# Mutating a minibinder against a bacterial DUF2853 family protein

The target is a bacterial DUF2853 family protein, possibly a single domain of it.

Target sequence: MSKRDELIKKYAADLKSKCGLSADMDLLTKVTKGCGPTIYSDDASTVSASDSAEMERVKKTFLIKKLGLGASDNLDEGIKTVIDQYGRSNRNKYRAAFYYLLVKHFRRESAFS

Starting minibinder: QYDEAQYRPFFESVFKKTKGTAKETVDKAVETLKELQGDIDEKQFREHRKLARKLYKEYVAANQ

Here is the predicted structure of the unmutated complex.
Amino acid sequence: MSKRDELIKKYAADLKSKCGLSADMDLLTKVTKGCGPTIYSDDASTVSASDSAEMERVKKTFLIKKLGLGASDNLDEGIKTVIDQYGRSNRNKYRAAFYYLLVKHFRRESAFS
Amino acid sequence: QYDEAQYRPFFESVFKKTKGTAKETVDKAVETLKELQGDIDEKQFREHRKLARKLYKEYVAANQ
Repeated sequence: MSKRDELIKKYAADLKSKCGLSADMDLLTKVTKGCGPTIYSDDASTVSASDSAEMERVKKTFLIKKLGLGASDNLDEGIKTVIDQYGRSNRNKYRAAFYYLLVKHFRRESAFS
Repeated sequence: QYDEAQYRPFFESVFKKTKGTAKETVDKAVETLKELQGDIDEKQFREHRKLARKLYKEYVAANQ
């Protein structure tokens, strides 16, 4: 079992324990693969909801560029909703799980089909 | 479909730790990634090597 496979299982468990969700494993796998090697870094594998520069990068590089969203799609509201869903006080928000929640919130599973 | 920003910090972490020729350093970086990701096909392996070679050249130029 690869390290990536171990991490995908960890993300699924986190989504269950913190969000009450049984993850779509095909989608979670594709989202995790899309994060590239950031998942192997202690710092880059998590997102900080309080880091406004990081949230802007998520908006530009993931929501706009990867998911094809635009200004009319309420991007900031969606980010806030997913932050609350994953747990506002949760300091271990995994990037891949966070992105999975964004895909589900914005209904853009098709970006990974 | 490579986002260079996702790969650059990872490859650079291997580049700075590896002593040897350019080829040896690039090969180590790509082999390390392959071990972490498991079963990747030959096309993906070649694409990772091409990207690692490009990023290594930029890394060397930036540290001169």

All structures and binding outcomes here come from computation, and none from experiment.

## Q to E at position 6

The first candidate changes the binder's Q to E at position 6, and computed binding goes down. In the first helix, Q6 hydrogen bonds to the backbone of target G34 and rests against C35 and T38. E6 only grazes target residues 34 to 37. Glutamate cannot donate a hydrogen bond as glutamine does, and its charge probably suits this uncharged patch poorly. New bonds from binder Q37 to target S2 and binder D39 to target K33 do not compensate. The starting design remains the template, the best design so far.

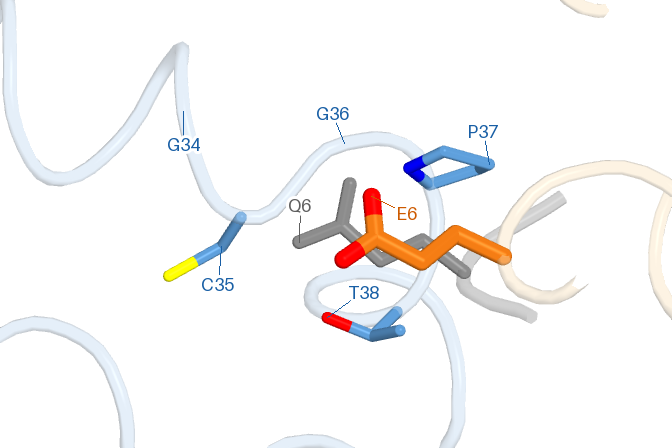
Q to E at position 6 near target G34, C35 and T38, with the old side chain gray, the new one orange and target residues blue. Dashes in these pictures mark polar contacts in a single prediction; the text counts only contacts that most of the models share.

## Q to H at position 6

With Q to H at position 6, the modelled interaction gets weaker. H6 still reaches target T38 but loses the C35 contact and the hydrogen bond to G34. A rigid, polar ring apparently offers little in exchange, so Q6 stays.

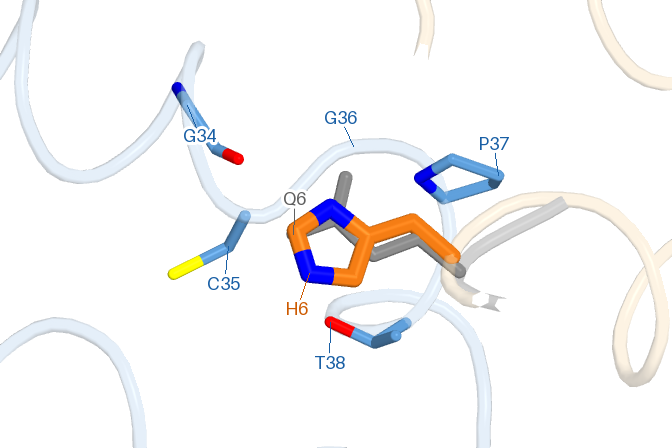
Q to H at position 6 beside target G34, C35 and T38.

## F to P at position 10, L to M at 36, Q to R at 37

This candidate combines F to P at position 10, L to M at 36 and Q to R at 37, and is far less likely to bind, by the model. No reliable complex emerges. In the template, F10 lies against target P37, while L36 and Q37 in the second helix engage target R4 and Y40. Proline could disrupt the first helix, and arginine could repel target R4, but the effects cannot be separated. None is kept.

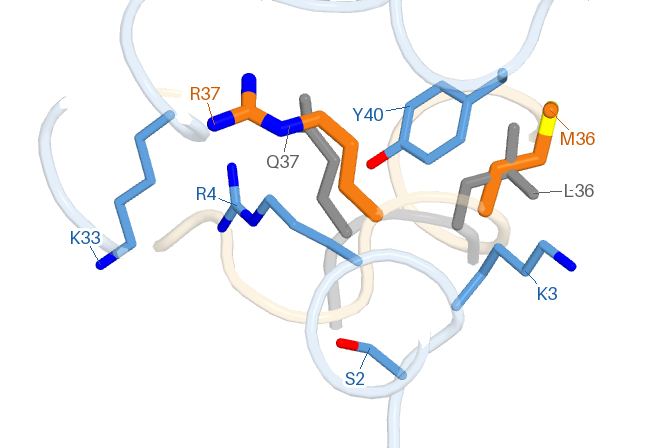
L to M at position 36 and Q to R at 37, laid onto the template's pose near target K3, R4 and Y40.

## Q to W at position 37

Changing Q to W at position 37 sends computed binding sharply down. Binder Q37 sits against target R4 and Y40, with its backbone hydrogen bonded to R4. The model cannot place the tryptophan candidate with confidence. The large ring may not fit where the backbone has to approach so closely, and the mutation is dropped.

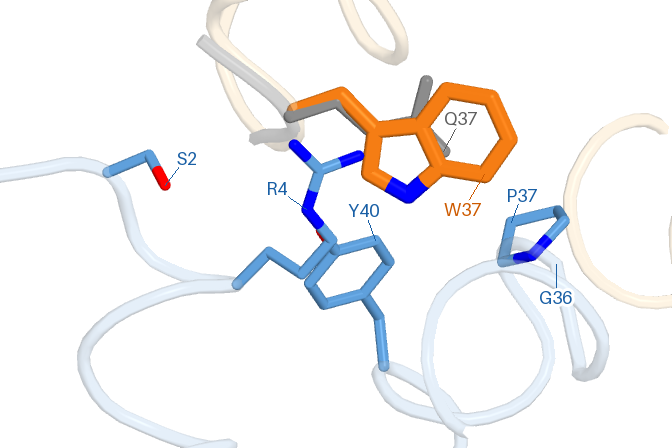
Q to W at position 37 with target S2, R4 and Y40.

## Q to N at position 6, F to Y at 10, Q to P at 37

The modelled interaction gets much weaker with Q to N at position 6, F to Y at 10 and Q to P at 37. There is no dependable arrangement to inspect. Asparagine shortens the reach toward target G34, tyrosine adds a hydroxyl near target P37, and proline constrains a backbone that bonds to target R4. Any of these might matter, and the template is unchanged.

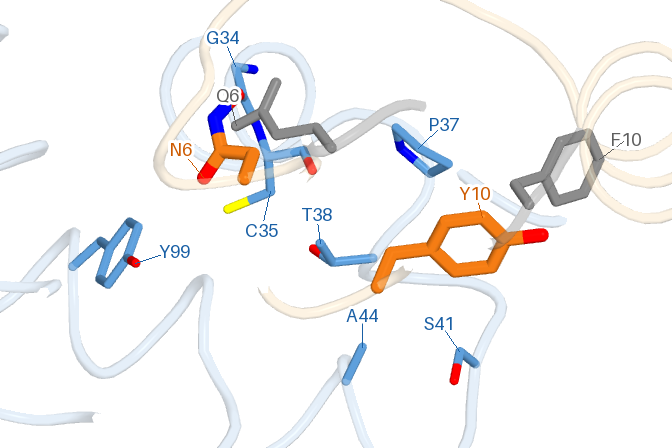
Q to N at position 6 and F to Y at 10 near target G34, C35, P37 and T38.

## Q to L at position 6

Q to L at position 6 makes the binder more likely to bind, by the model. L6 lies against target T38 and gives up the G34 hydrogen bond, so that bond is dispensable. Binder Q37 gains a backbone hydrogen bond to target S2, although that also appeared with E6. Since histidine reached T38 too, the advantage probably comes from leucine's nonpolar character, which suits the threonine's methyl group. This candidate becomes the template.

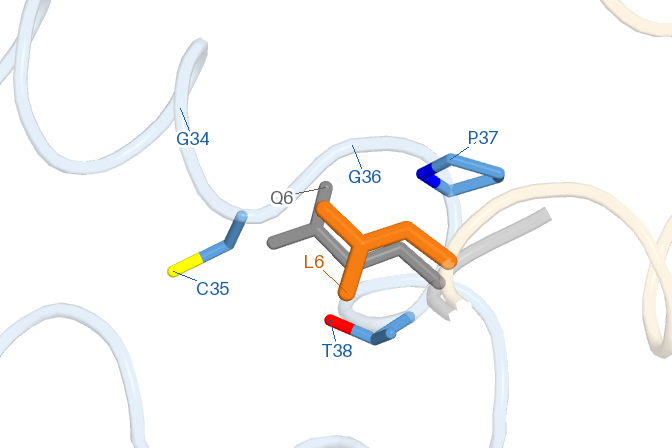
Q to L at position 6 beside target G34, C35 and T38.

## Y to T at position 7, L to F at 33, D to Y at 39

Computed binding goes down for Y to T at position 7, L to F at 33 and D to Y at 39, and the binder docks differently. Y7 in the first helix rested on target P37, whereas T7 only brushes that stretch. F33 in the second helix now contacts P37, which L33 hardly reached. Loop position 39 has no lasting contact with either side chain. The set is discarded.

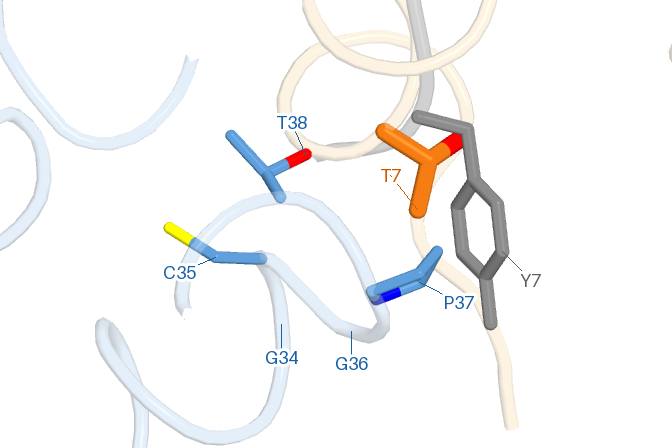
Y to T at position 7 near target C35, P37 and T38, with the template overlaid on the candidate's pose.

## Y to T at position 7

On its own, Y to T at position 7 makes the modelled interaction much weaker. The binder again changes orientation, and T7 meets target C35 instead of P37. Aromatic rings stack well against proline, and threonine has no comparable surface. The previous candidate's milder loss suggests that its other mutations partly compensated, perhaps through F33 covering P37. Y7 stays.

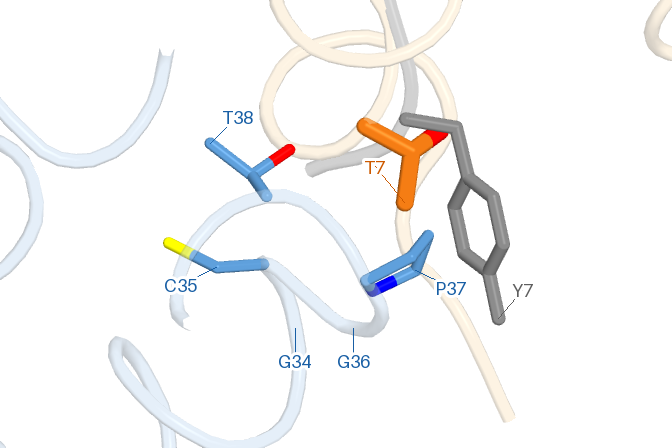
Y to T at position 7 with target C35 and P37, the template overlaid on the candidate's pose.

## F to A at position 10

After F to A at position 10, the candidate is far less likely to bind, by the model. No convincing complex forms. F10 sits one helical turn from Y7 and shares target P37 with it. Alanine is comfortable in helices, so the missing ring is the likely cause, whether through lost target contact or poorer packing within the binder. F10 is retained.

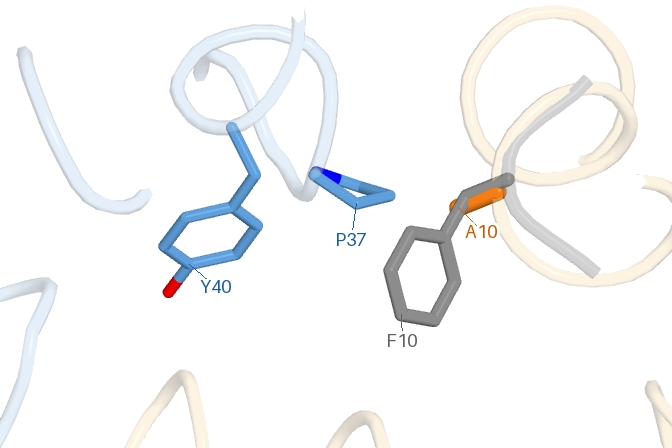
F to A at position 10, laid onto the template's pose beside target P37 and Y40.

## Y to F at position 7, F to I at 10, Q to A at 37

Together, Y to F at position 7, F to I at 10 and Q to A at 37 drive computed binding far down. The binder's placement becomes uncertain. F7 keeps a ring for target P37, but I10 removes the other one, and A37 has little side chain to offer target R4 and Y40. This does not tell us whether F7 alone is tolerated, and nothing carries forward.

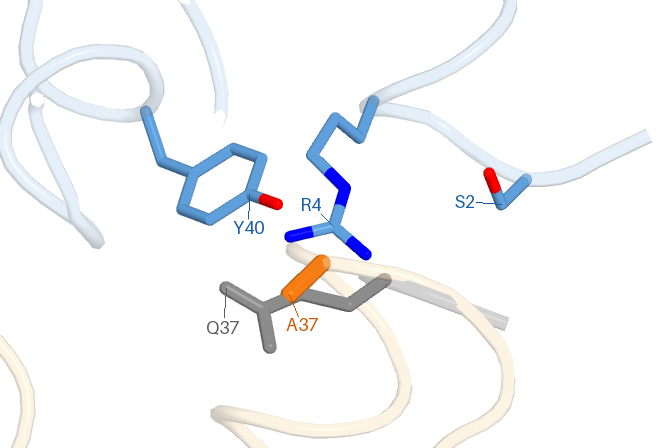
Q to A at position 37, laid onto the template's pose with target S2, R4 and Y40.

## L to M at position 33, Q to I at 37, G to S at 38

With L to M at position 33, Q to I at 37 and G to S at 38, the modelled interaction weakens greatly. The binder settles into another orientation. I37 leaves target S2, R4 and Y40 for G36 and P37, and M33 also meets P37. S38 in the loop loses glycine's faint contact with target S2. The new nonpolar contacts seem a poor trade for the original arrangement, so the template stands.

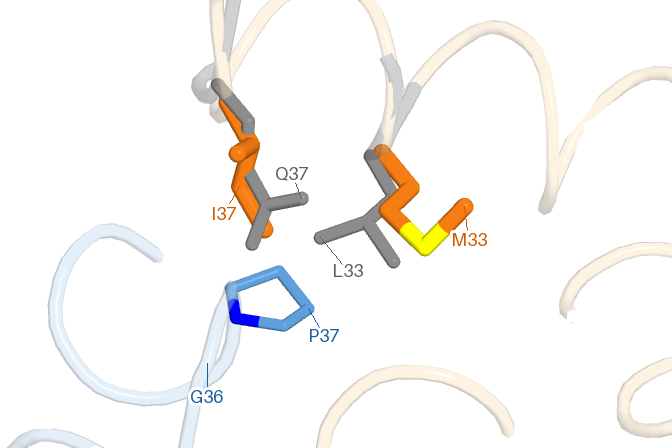
Q to I at position 37 and L to M at 33 near target G36 and P37, with the template overlaid on the candidate's pose.

## Y to I at position 7

Computed binding drops steeply with Y to I at position 7. I7 still touches target P37, yet the binder sits differently. Taken with threonine, this suggests that nonpolar contact alone is insufficient, and that tyrosine's broad, flat shape helps set the orientation. Both replacements are also beta-branched, which helices tend to disfavor. The template keeps Y7.

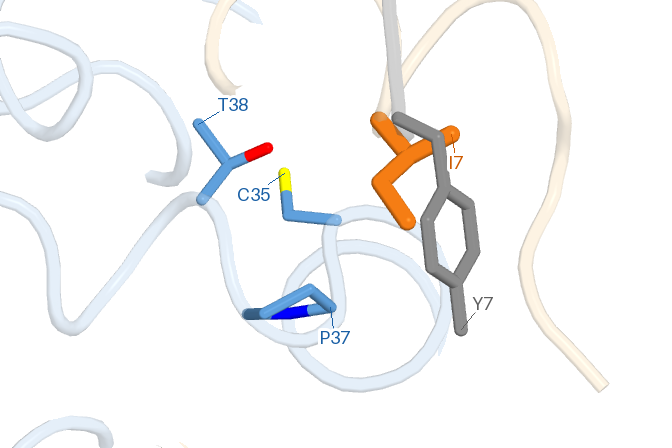
Y to I at position 7 with target C35, P37 and T38, the template overlaid on the candidate's pose.

## L to M at position 6, F to V at 10, D to E at 39

A candidate with L to M at position 6, F to V at 10 and D to E at 39 is much less likely to bind, by the model. It yields no trustworthy complex. M6 remains nonpolar, and D39 had no steady target partner to lose. Given the alanine result, removing the F10 ring from target P37 is the main suspect, though it is not isolated here. All three are dropped.

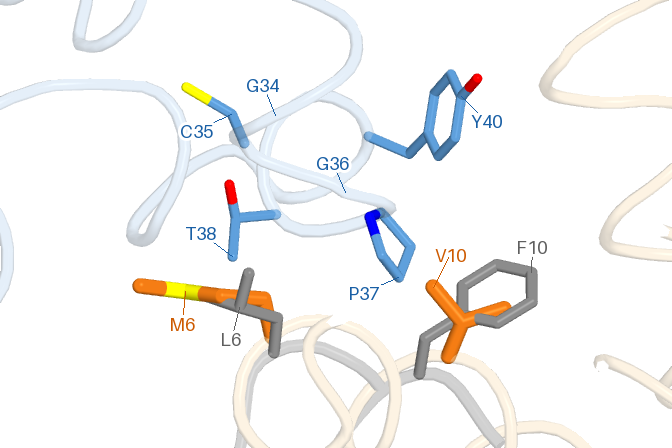
L to M at position 6 and F to V at 10, laid onto the template's pose near target P37, T38 and Y40.

## L to M at position 36, G to A at 38, D to E at 39

The modelled interaction gets weaker with L to M at position 36, G to A at 38 and D to E at 39. Like L36, M36 makes backbone-to-backbone hydrogen bonds with target K3 and R4 and leans on K3 and Y40. A38 contacts target S2, E39 forms a salt bridge with target R4, and binder F10 reaches target Y40. Meanwhile, binder Q37 loses its bond to S2. These mostly added contacts do not explain the decline, and the template is kept.

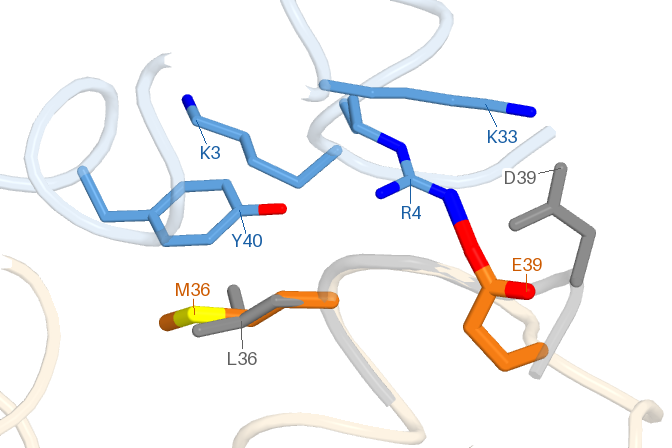
L to M at position 36 and D to E at 39 with target K3, R4 and Y40.

## Y to F at position 2, T to I at 25, Q to D at 37

For Y to F at position 2, T to I at 25 and Q to D at 37, computed binding goes up by a large margin. Position 2, in a loop, and position 25, in the second helix, have no steady target contact before or after.

Q37 lay against target R4 and Y40, with a backbone hydrogen bond to S2. D37 forms a salt bridge with R4 and a side-chain hydrogen bond to Y40, while its backbone bonds to S2, R4 and Y40. The backbone of binder L36 also bonds to Y40. A short, negative side chain plausibly suits both the arginine's charge and the tyrosine's hydroxyl. D37 is therefore the likeliest contributor, although F2 and I25 could act through the binder's fold. All three enter the template.

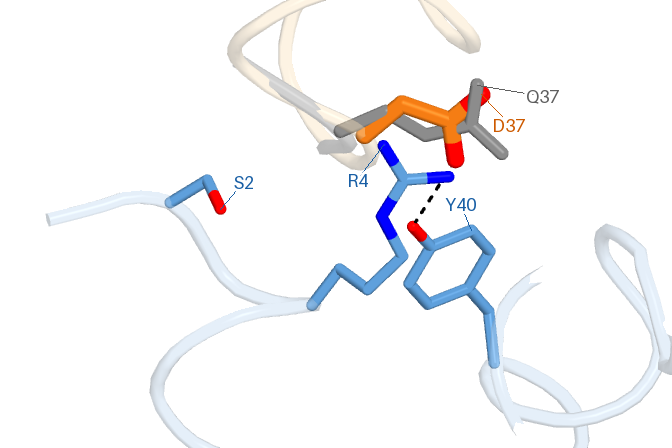
Q to D at position 37 with target S2, R4 and Y40.

## L to Q at position 6

Reverting L to Q at position 6 makes the modelled interaction much weaker. In this template, L6 rests against target C35 and T38. Q6 gives up both and hydrogen bonds to target Y99. Gains elsewhere, including a salt bridge from binder D39 to target R4, do not make up the difference. This supports a preference for nonpolar packing at position 6, and L6 stays.

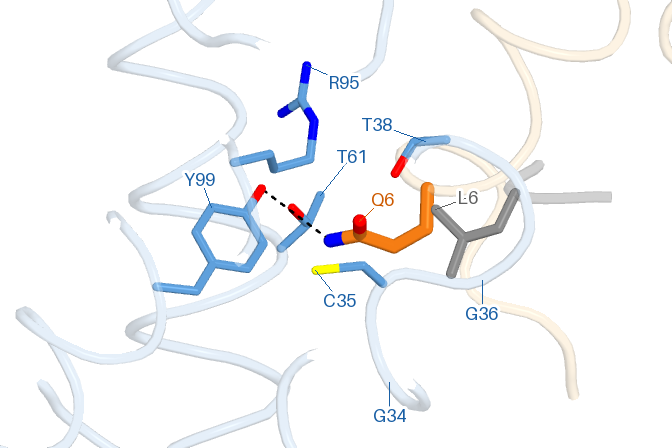
L to Q at position 6 with target C35, T38 and Y99.

## L to F at position 6, E to R at 35, D to S at 37

Combining L to F at position 6, E to R at 35 and D to S at 37 leaves the binder far less likely to bind, by the model. Its position shifts, though F6 keeps contact with target C35 and T38. R35 in the second helix loses glutamate's slight touch on target S2. S37 still hydrogen bonds to target R4 and Y40, but loses the salt bridge and the S2 bond. Losing two negative charges near target K3 and R4 may be costly, as may the bulk of F6. None is adopted.

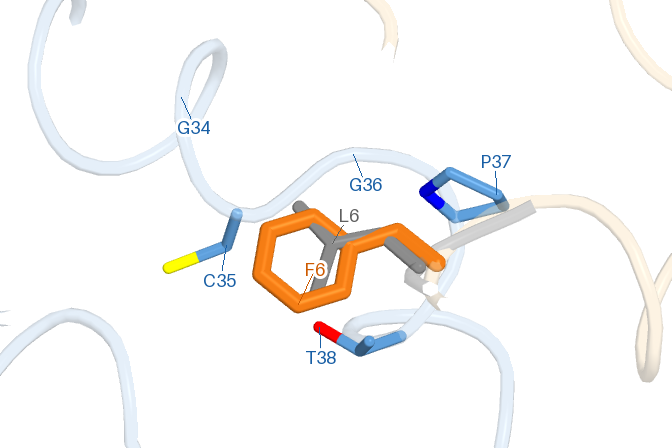
L to F at position 6 beside target C35 and T38.

## What this target wants from a binder

The best design carries Y to F at position 2, Q to L at 6, T to I at 25 and Q to D at 37. It is far more likely to bind than the start, by the model, and its interface is predicted with confidence.

Final sequence: QFDEALYRPFFESVFKKTKGTAKEIVDKAVETLKELDGDIDEKQFREHRKLARKLYKEYVAANQ

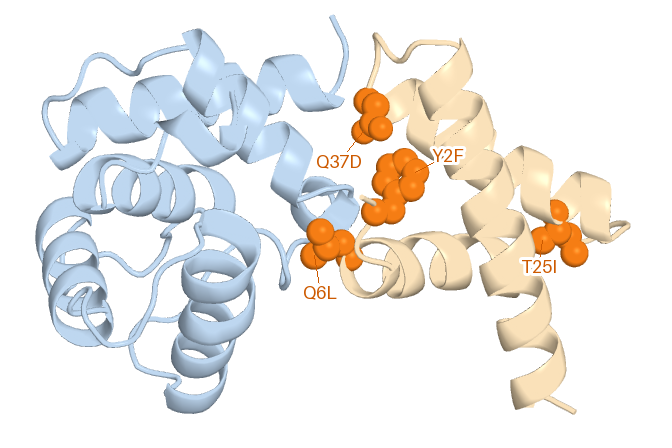
The final complex, with the target pale blue, the binder pale orange and side chains that differ from the start as orange spheres.

On the binder's first helix, the predictions favor nonpolar L6 against target C35 and T38, and aromatic Y7 and F10 around target P37. On the second helix, they favor L36 lying against target K3 and Y40, with its backbone bonded to K3 and R4. Next to it they favor a short acidic residue, D37, engaging target R4 and Y40, although it was only tested together with F2 and I25.

The predictions argue against polar or charged residues at position 6, losing the ring at 7 or 10, and a bulky tryptophan at 37. Extra contacts are no guarantee either: salt bridges from binder position 39 appear only in candidates whose computed binding goes down.